# A nanobody against a phage head-tail joining protein

The target was a phage protein containing a head-tail joining domain, and the sequence used may represent only one domain of it. The binder was a nanobody (VHH) of 123 residues, numbered here sequentially and not by an antibody scheme.

Target sequence: MADLLRQGAQWLEQQRTTCCSSPVAYRRPPDSVTVNATYGKTDVEMADESGLTVRSHVTDFLILASELGFGPKQGDQIVADGRVYEVIYLAGEGPWRWSDPYRTTFRIHTKDTTPQSEP

Starting nanobody: QVQLVESGGGLVQAGGSLRLSCAASGFTVSTSYVGWYRQAPGKEREFVAAIVGRFGDTYYADSVKGRFTISRDNAKNTVYLQMNSLKPEDTAVYYCAVLGPAGPGSSEYGLYWGQGTQVTVSS

Predicted complex (target, then binder):
Amino acid sequence: MADLLRQGAQWLEQQRTTCCSSPVAYRRPPDSVTVNATYGKTDVEMADESGLTVRSHVTDFLILASELGFGPKQGDQIVADGRVYEVIYLAGEGPWRWSDPYRTTFRIHTKDTTPQSEP
Amino acid sequence: QVQLVESGGGLVQAGGSLRLSCAASGFTVSTSYVGWYRQAPGKEREFVAAIVGRFGDTYYADSVKGRFTISRDNAKNTVYLQMNSLKPEDTAVYYCAVLGPAGPGSSEYGLYWGQGTQVTVSS
Repeated sequence: MADLLRQGAQWLEQQRTTCCSSPVAYRRPPDSVTVNATYGKTDVEMADESGLTVRSHVTDFLILASELGFGPKQGDQIVADGRVYEVIYLAGEGPWRWSDPYRTTFRIHTKDTTPQSEP
Repeated sequence: QVQLVESGGGLVQAGGSLRLSCAASGFTVSTSYVGWYRQAPGKEREFVAAIVGRFGDTYYADSVKGRFTISRDNAKNTVYLQMNSLKPEDTAVYYCAVLGPAGPGSSEYGLYWGQGTQVTVSS
């Protein structure tokens, strides 16, 4: 039983989150689970009112597939750092893509939907 | 002790089928990330398919989608890869792997590999 962890360290270079990971709440009501996530971004292109191409980005969350335990879906929520993010669909990719060549880590596309105070 | 033992490889004609098995011990496949990977001569090891977690969500590389099916038998603690419509480019050593942490409390994760089983598809 105990040797899985040590053998993994000896045989395979680790899948590393490239930044500080932190616990977040992943919500698909009525369920909520706490998982470790790292922030990322995905660049997107859109046309402005004049037809010029403009670059922007969406906020990504990187979460191990084994830790989440299911595929992310549009409309799921991630609560992180006092903010609420909603999983969104990106054309050509859907709500997520693999972050790594071994396909162990979801890169989940989101938008910040945190309610704001009115002035 | 964690072990992964692949079996079911062999020589098959193009268009044929094979079923690979990955017998696991020391961990429970029904709550784990278990995947199949392959390495052809002169190429890097690449993802083929994975079955993940309590719900058994499945994922496939584009090159095998529609031809290969990953499944598991939780009572036997075994993961399978059914390979249909085999092509010569599917020739490779096929590895079963489980995703786990590097150590207790570690934020680093890695794949723990089996020994591999050879699949050779003749034209």

The site on the target took in a short helix around A65 and S66, a loop running from G69 to G71, the strand residues W96, W98 and F106, and a loop carrying Y102, R103 and T104. All structures and binding outcomes described here were computed, and none was measured.

The starting nanobody reached this site with all three CDRs, while its framework residues Y37 and F47 lay against the target's Y102 and R103, respectively. In each round, a script made one mutation in the best design so far, and the variant was compared with that design.

## CDR2 and the aromatic patch

The predicted outcome of the first mutation, Y59S, was a large loss of binding. The binder's Y59, in CDR2, had packed against the target's W96, W98 and F106 and hydrogen-bonded to the backbone of G71. With serine, the complex could not be modelled with confidence. Serine keeps a hydroxyl but has neither the reach nor the ring of tyrosine, so it probably left the aromatic patch uncovered.

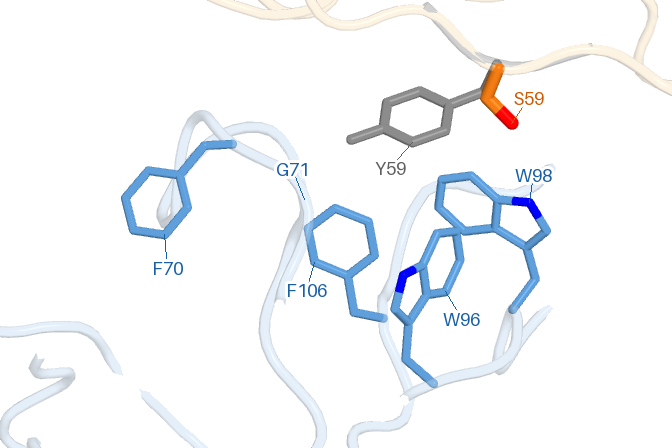
Y59S laid onto the earlier design's pose, with the old side chain in gray, the new one in orange and the target's F70, G71, W96, W98 and F106 in blue. Here and below, any dashes link polar atoms that lie close in one sampled model; the description keeps to bonds found in a majority of the models.

Round 2 tried Y59I, and the computed verdict was a heavy loss. Again no reliable pose emerged. Isoleucine is hydrophobic, but it is shorter than tyrosine and branched, which suggested that hydrophobicity could not replace a broad, flat face against the target's rings.

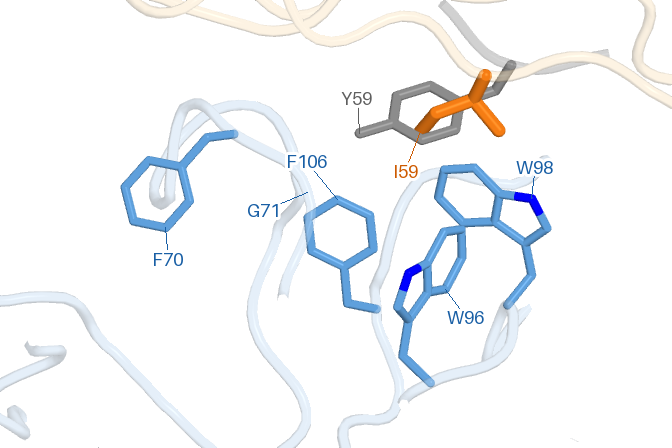
Y59I beside the target's G71, W96, W98 and F106.

## CDR3 near the target's L64

Following Y109L in round 3, predicted binding was reduced. The binder's Y109, in CDR3, had rested on the target's L64 and formed a backbone-to-backbone hydrogen bond with Q15. Leucine is ordinarily a reasonable partner for another leucine, and a backbone bond needs no particular side chain, yet the variant had no dependable pose. The contacts did not explain the loss.

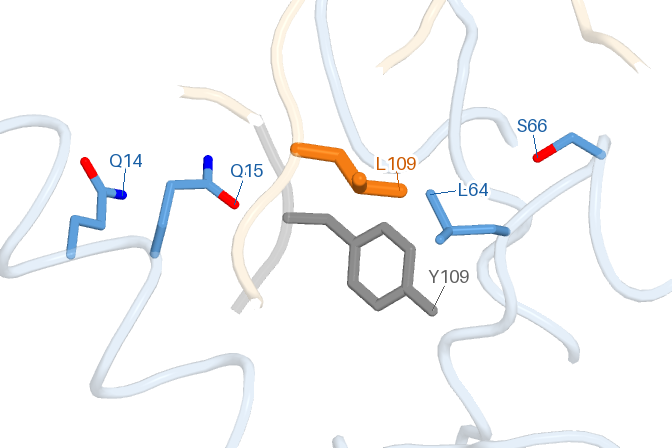
Y109L with the target's Q14, Q15, L64 and S66.

When Y109S was made in round 4, predicted binding stayed about where it was. Serine only grazed the target's L64, and the nanobody shifted. In CDR1, its Y33 gained a hydrogen bond to the backbone of the target's Y102 and lost its packing on A65. The tyrosine ring at 109 therefore seemed dispensable, but with no gain, the starting design was retained.

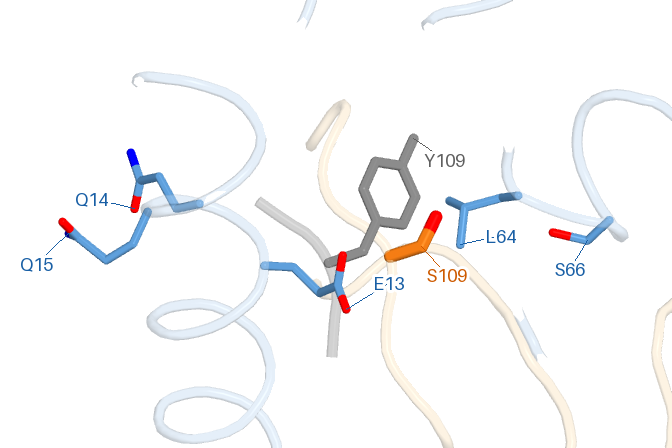
Y109S near the target's Q15, L64 and S66.

For the G100L variant in round 5, the predicted affinity improved. Neither glycine nor leucine at this CDR3 position made a steady contact with the target, although the pose moved. Replacing glycine restricts the backbone and may have favored a more suitable loop shape, but the contacts themselves offered no explanation. G100L was carried forward in the best design so far.

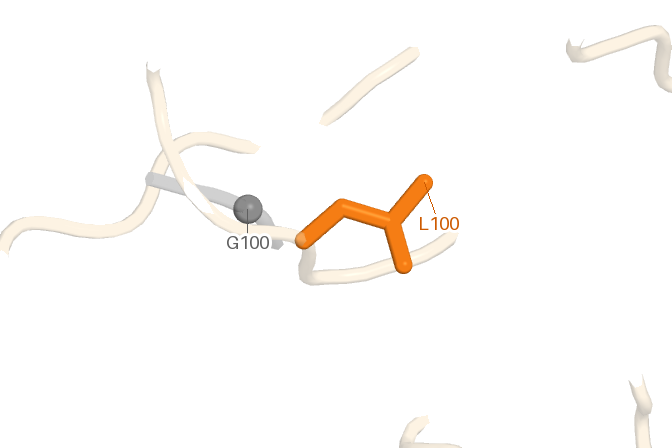
G100L, with no target residue close enough to be drawn.

## Aromatic side chains across the three CDRs

The modelled effect of Y33Q in round 6 was a steep drop in binding. The binder's Y33 had packed on the target's helical A65 and S66 while hydrogen-bonding to the backbone of R103, linking two parts of the site. The glutamine variant could not be placed confidently. Glutamine can form hydrogen bonds, so the likelier deficit was the rigid ring that lay against the helix.

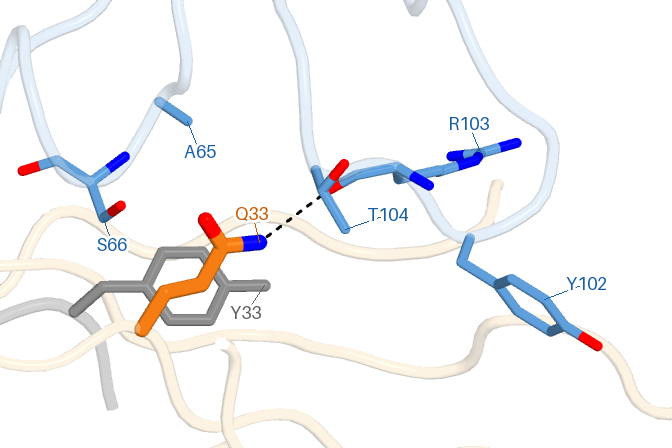
Y33Q among the target's A65, S66, Y102, R103 and T104.

Round 7 brought Y59E, for which the predicted verdict was a large loss. The tyrosine's packing on the target's W96, W98 and F106 and its bond to G71 gave way to an uncertain pose. Glutamate removed the ring, as serine and isoleucine had, and it would also be costly to bury its charge against a nonpolar surface.

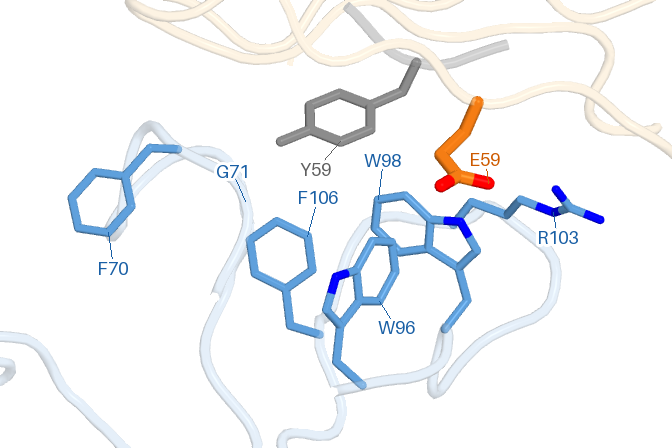
Y59E next to the target's G71, W96, W98 and F106.

After Y109L was made in round 8, this time alongside G100L, predicted binding was sharply reduced. In this background the binder's Y109 had simply packed on the target's L64, and leucine again gave no trustworthy pose. Since serine had been tolerated, losing the ring could not be the whole reason, and the cause remained unclear.

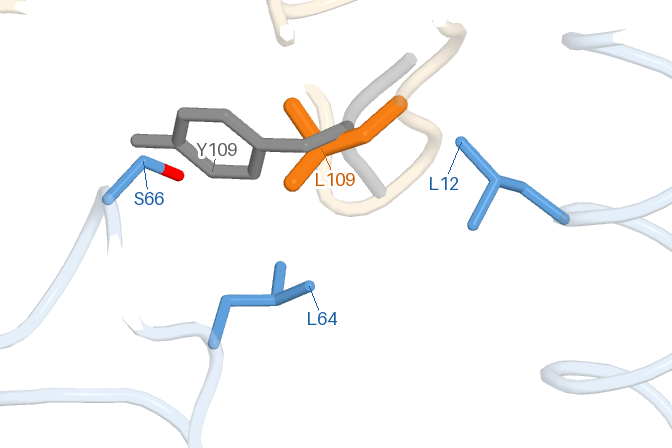
Y109L near the target's L12, L64 and S66.

## CDR2 between the helix and the loop

With V52L in round 9, predicted binding went up. The binder's V52, in CDR2, had touched the target's A65 and G69. Leucine kept those contacts and extended to F70 and F106, so its extra carbon probably filled a hydrophobic recess that valine had left partly open.

Elsewhere, the backbone of the binder's L99 gained a hydrogen bond to the target's S66, while Y59 lost its bond to G71. That the design improved regardless suggested that Y59 mattered more for its ring than for its hydroxyl. The best design so far now carried V52L and G100L.

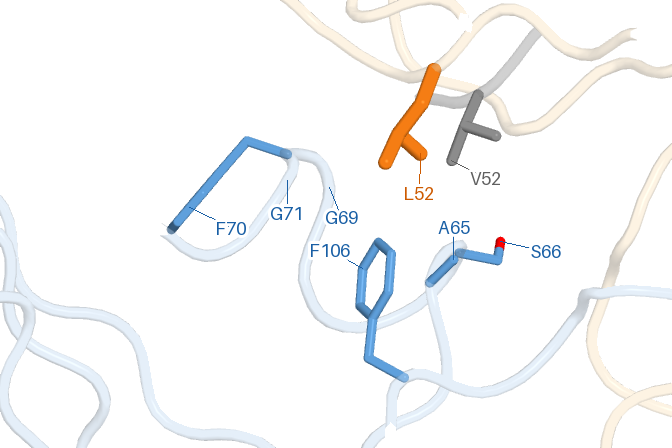
V52L among the target's A65, G69, F70 and F106.

## CDR1 against the helix

For Y33R, in round 10, the computed affinity declined steeply. Arginine hydrogen-bonded to the backbone of the target's Y102 as well as R103, but it gave up the tyrosine's packing on A65 and S66. Taken with Y33Q, this implied that polar contacts from a flexible side chain could not make up for a ring against the helix.

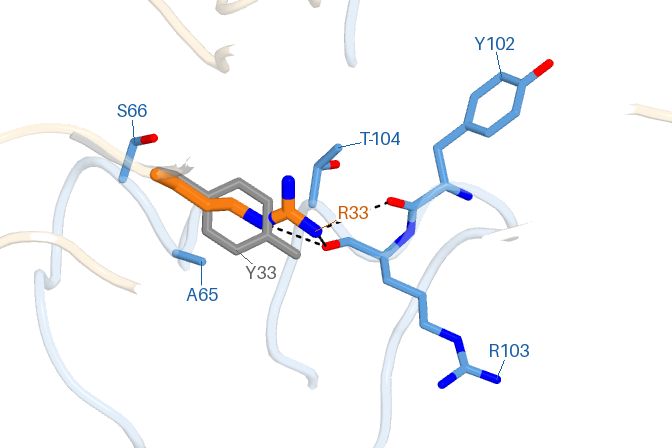
Y33R, with the old binder laid onto the new pose, beside the target's A65, S66, Y102 and R103.

## CDR2 at the aromatic patch and G71

The predicted outcome of Y59W in round 11 was essentially no change. Tryptophan preserved the tyrosine's packing on the target's W96, W98 and F106 and also lay against G71. A large aromatic side chain appeared sufficient here, and the additional surface brought no clear benefit. The best design so far kept Y59.

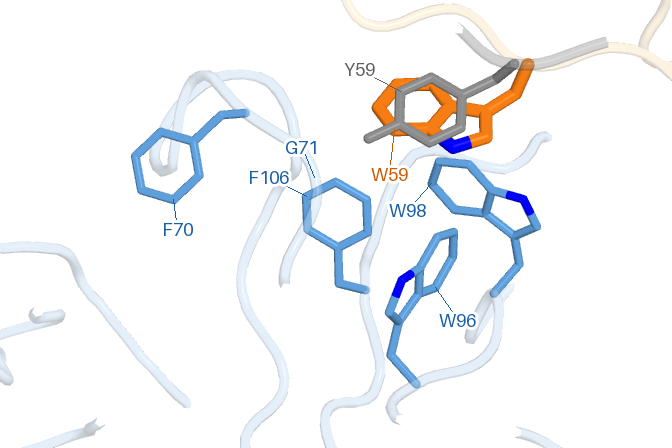
Y59W against the target's G71, W96, W98 and F106.

Round 12 tested Y59H, and the model's verdict was a severe loss. Histidine still packed on the target's W96 and W98 but no longer reached F106. The pose shifted, with the binder's D57 coming to lie on F70 and its L99 losing the backbone bond to S66. Aromatic character alone was apparently not enough: this smaller, more polar ring covered only part of the patch.

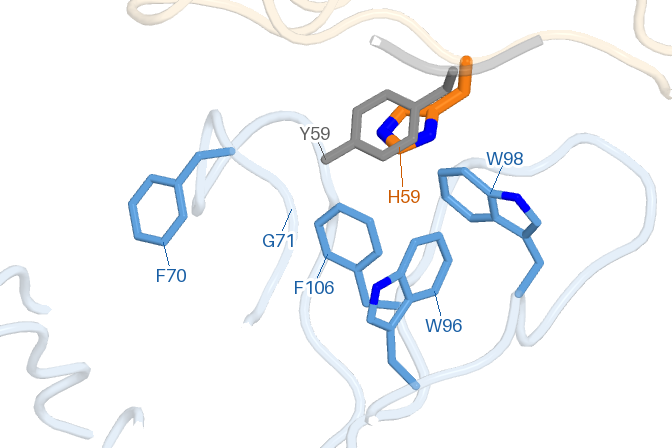
Y59H beside the target's W96, W98 and F106.

Following D57W in round 13, binding was predicted to be much weaker. The binder's D57, also in CDR2, had hydrogen-bonded to the backbone of the target's G71, and with tryptophan there was no convincing pose. An aspartate carboxylate is well suited to accept a bond from a backbone NH. Tryptophan cannot fill that role, and its bulk may have added to the problem.

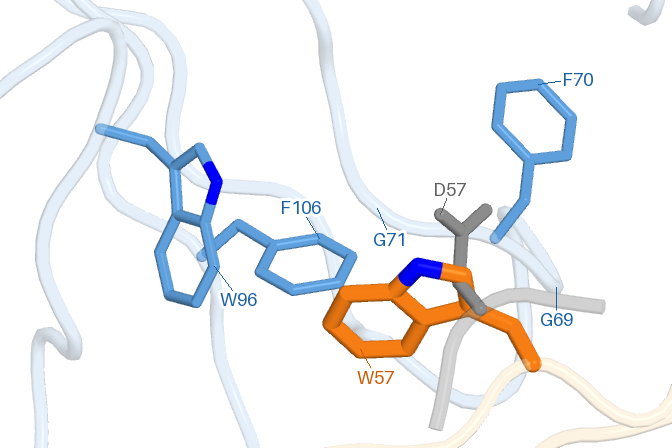
D57W near the target's G69, F70, G71 and W96.

When D57L was made in round 14, expected binding fell a long way, and the pose was again unreliable. Leucine is much closer to aspartate in size and shape, but its side chain cannot hydrogen-bond to the target's G71. The two substitutions together pointed to the missing polar group as the common cause, despite the hydrophobic residues nearby.

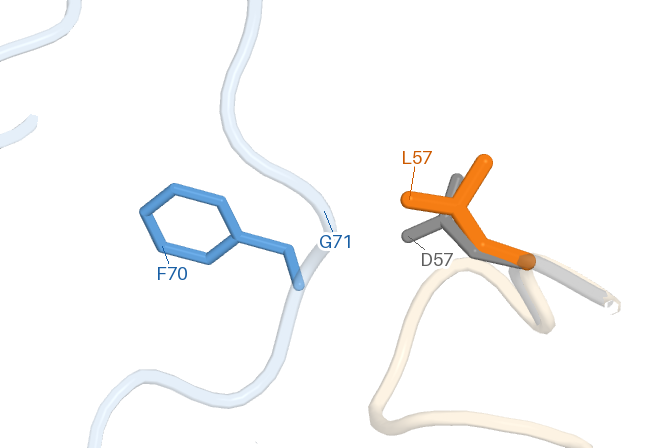
D57L laid onto the earlier design's pose, next to the target's F70 and G71.

## CDR3 at S66 and T104

For the L99V variant in round 15, the predicted affinity improved. The binder's L99, in CDR3, had packed on the target's S66 and T104 and made a backbone hydrogen bond to S66. Valine kept the packing without the bond, and the pose shifted. Its shorter side chain may have let the nanobody settle more comfortably, though the contacts alone did not account for the gain. L99V was kept.

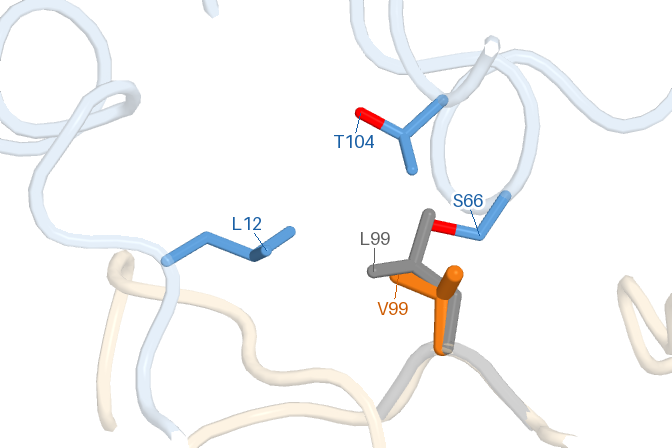
L99V, with the old binder laid onto the new pose, near the target's L12, S66 and T104.

## The assembled interface

The best design overall combined V52L, L99V and G100L. It was predicted to bind far better than the starting nanobody, with moderate confidence in the modelled interface.

Final nanobody: QVQLVESGGGLVQAGGSLRLSCAASGFTVSTSYVGWYRQAPGKEREFVAAILGRFGDTYYADSVKGRFTISRDNAKNTVYLQMNSLKPEDTAVYYCAVVLPAGPGSSEYGLYWGQGTQVTVSS

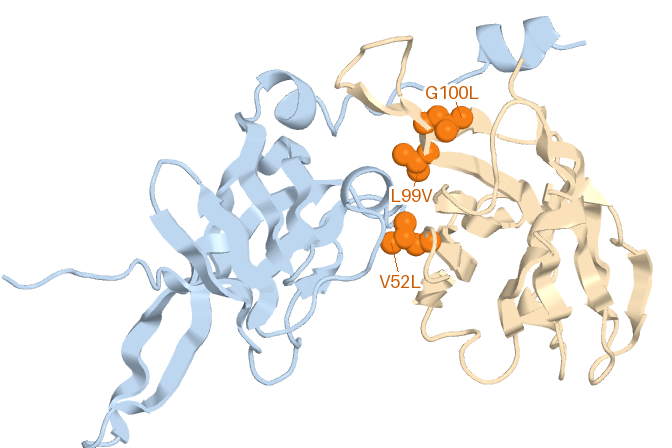
The whole final complex, with the target in pale blue, the binder in pale orange and the side chains that differ from the start as orange spheres.

## What this target wants

The predictions favored an interface carried by the binder's positions 33, 57 and 59. At 59, they favored a large aromatic side chain, tyrosine or tryptophan, spanning the target's W96, W98 and F106. At 33, they favored tyrosine, which both packed on A65 and S66 and bonded to the R103 backbone. At 57, they favored aspartate, which bonded to the G71 backbone. The binder's Y37, F47 and F55 also lay against the target but were never varied, so their importance was untested.

Around that core, the predictions preferred aliphatic side chains of suitable length: leucine at 52 to reach the target's F70 and F106, and valine at 99 against S66 and T104. Leucine was also preferred to glycine at 100, apparently for an indirect reason.

They argued against small, aliphatic or charged residues and histidine at 59, flexible polar replacements at 33, and hydrophobic replacements at 57. Position 109 accepted tyrosine or, in the starting design, serine, but the predictions disfavored leucine there in both backgrounds tried.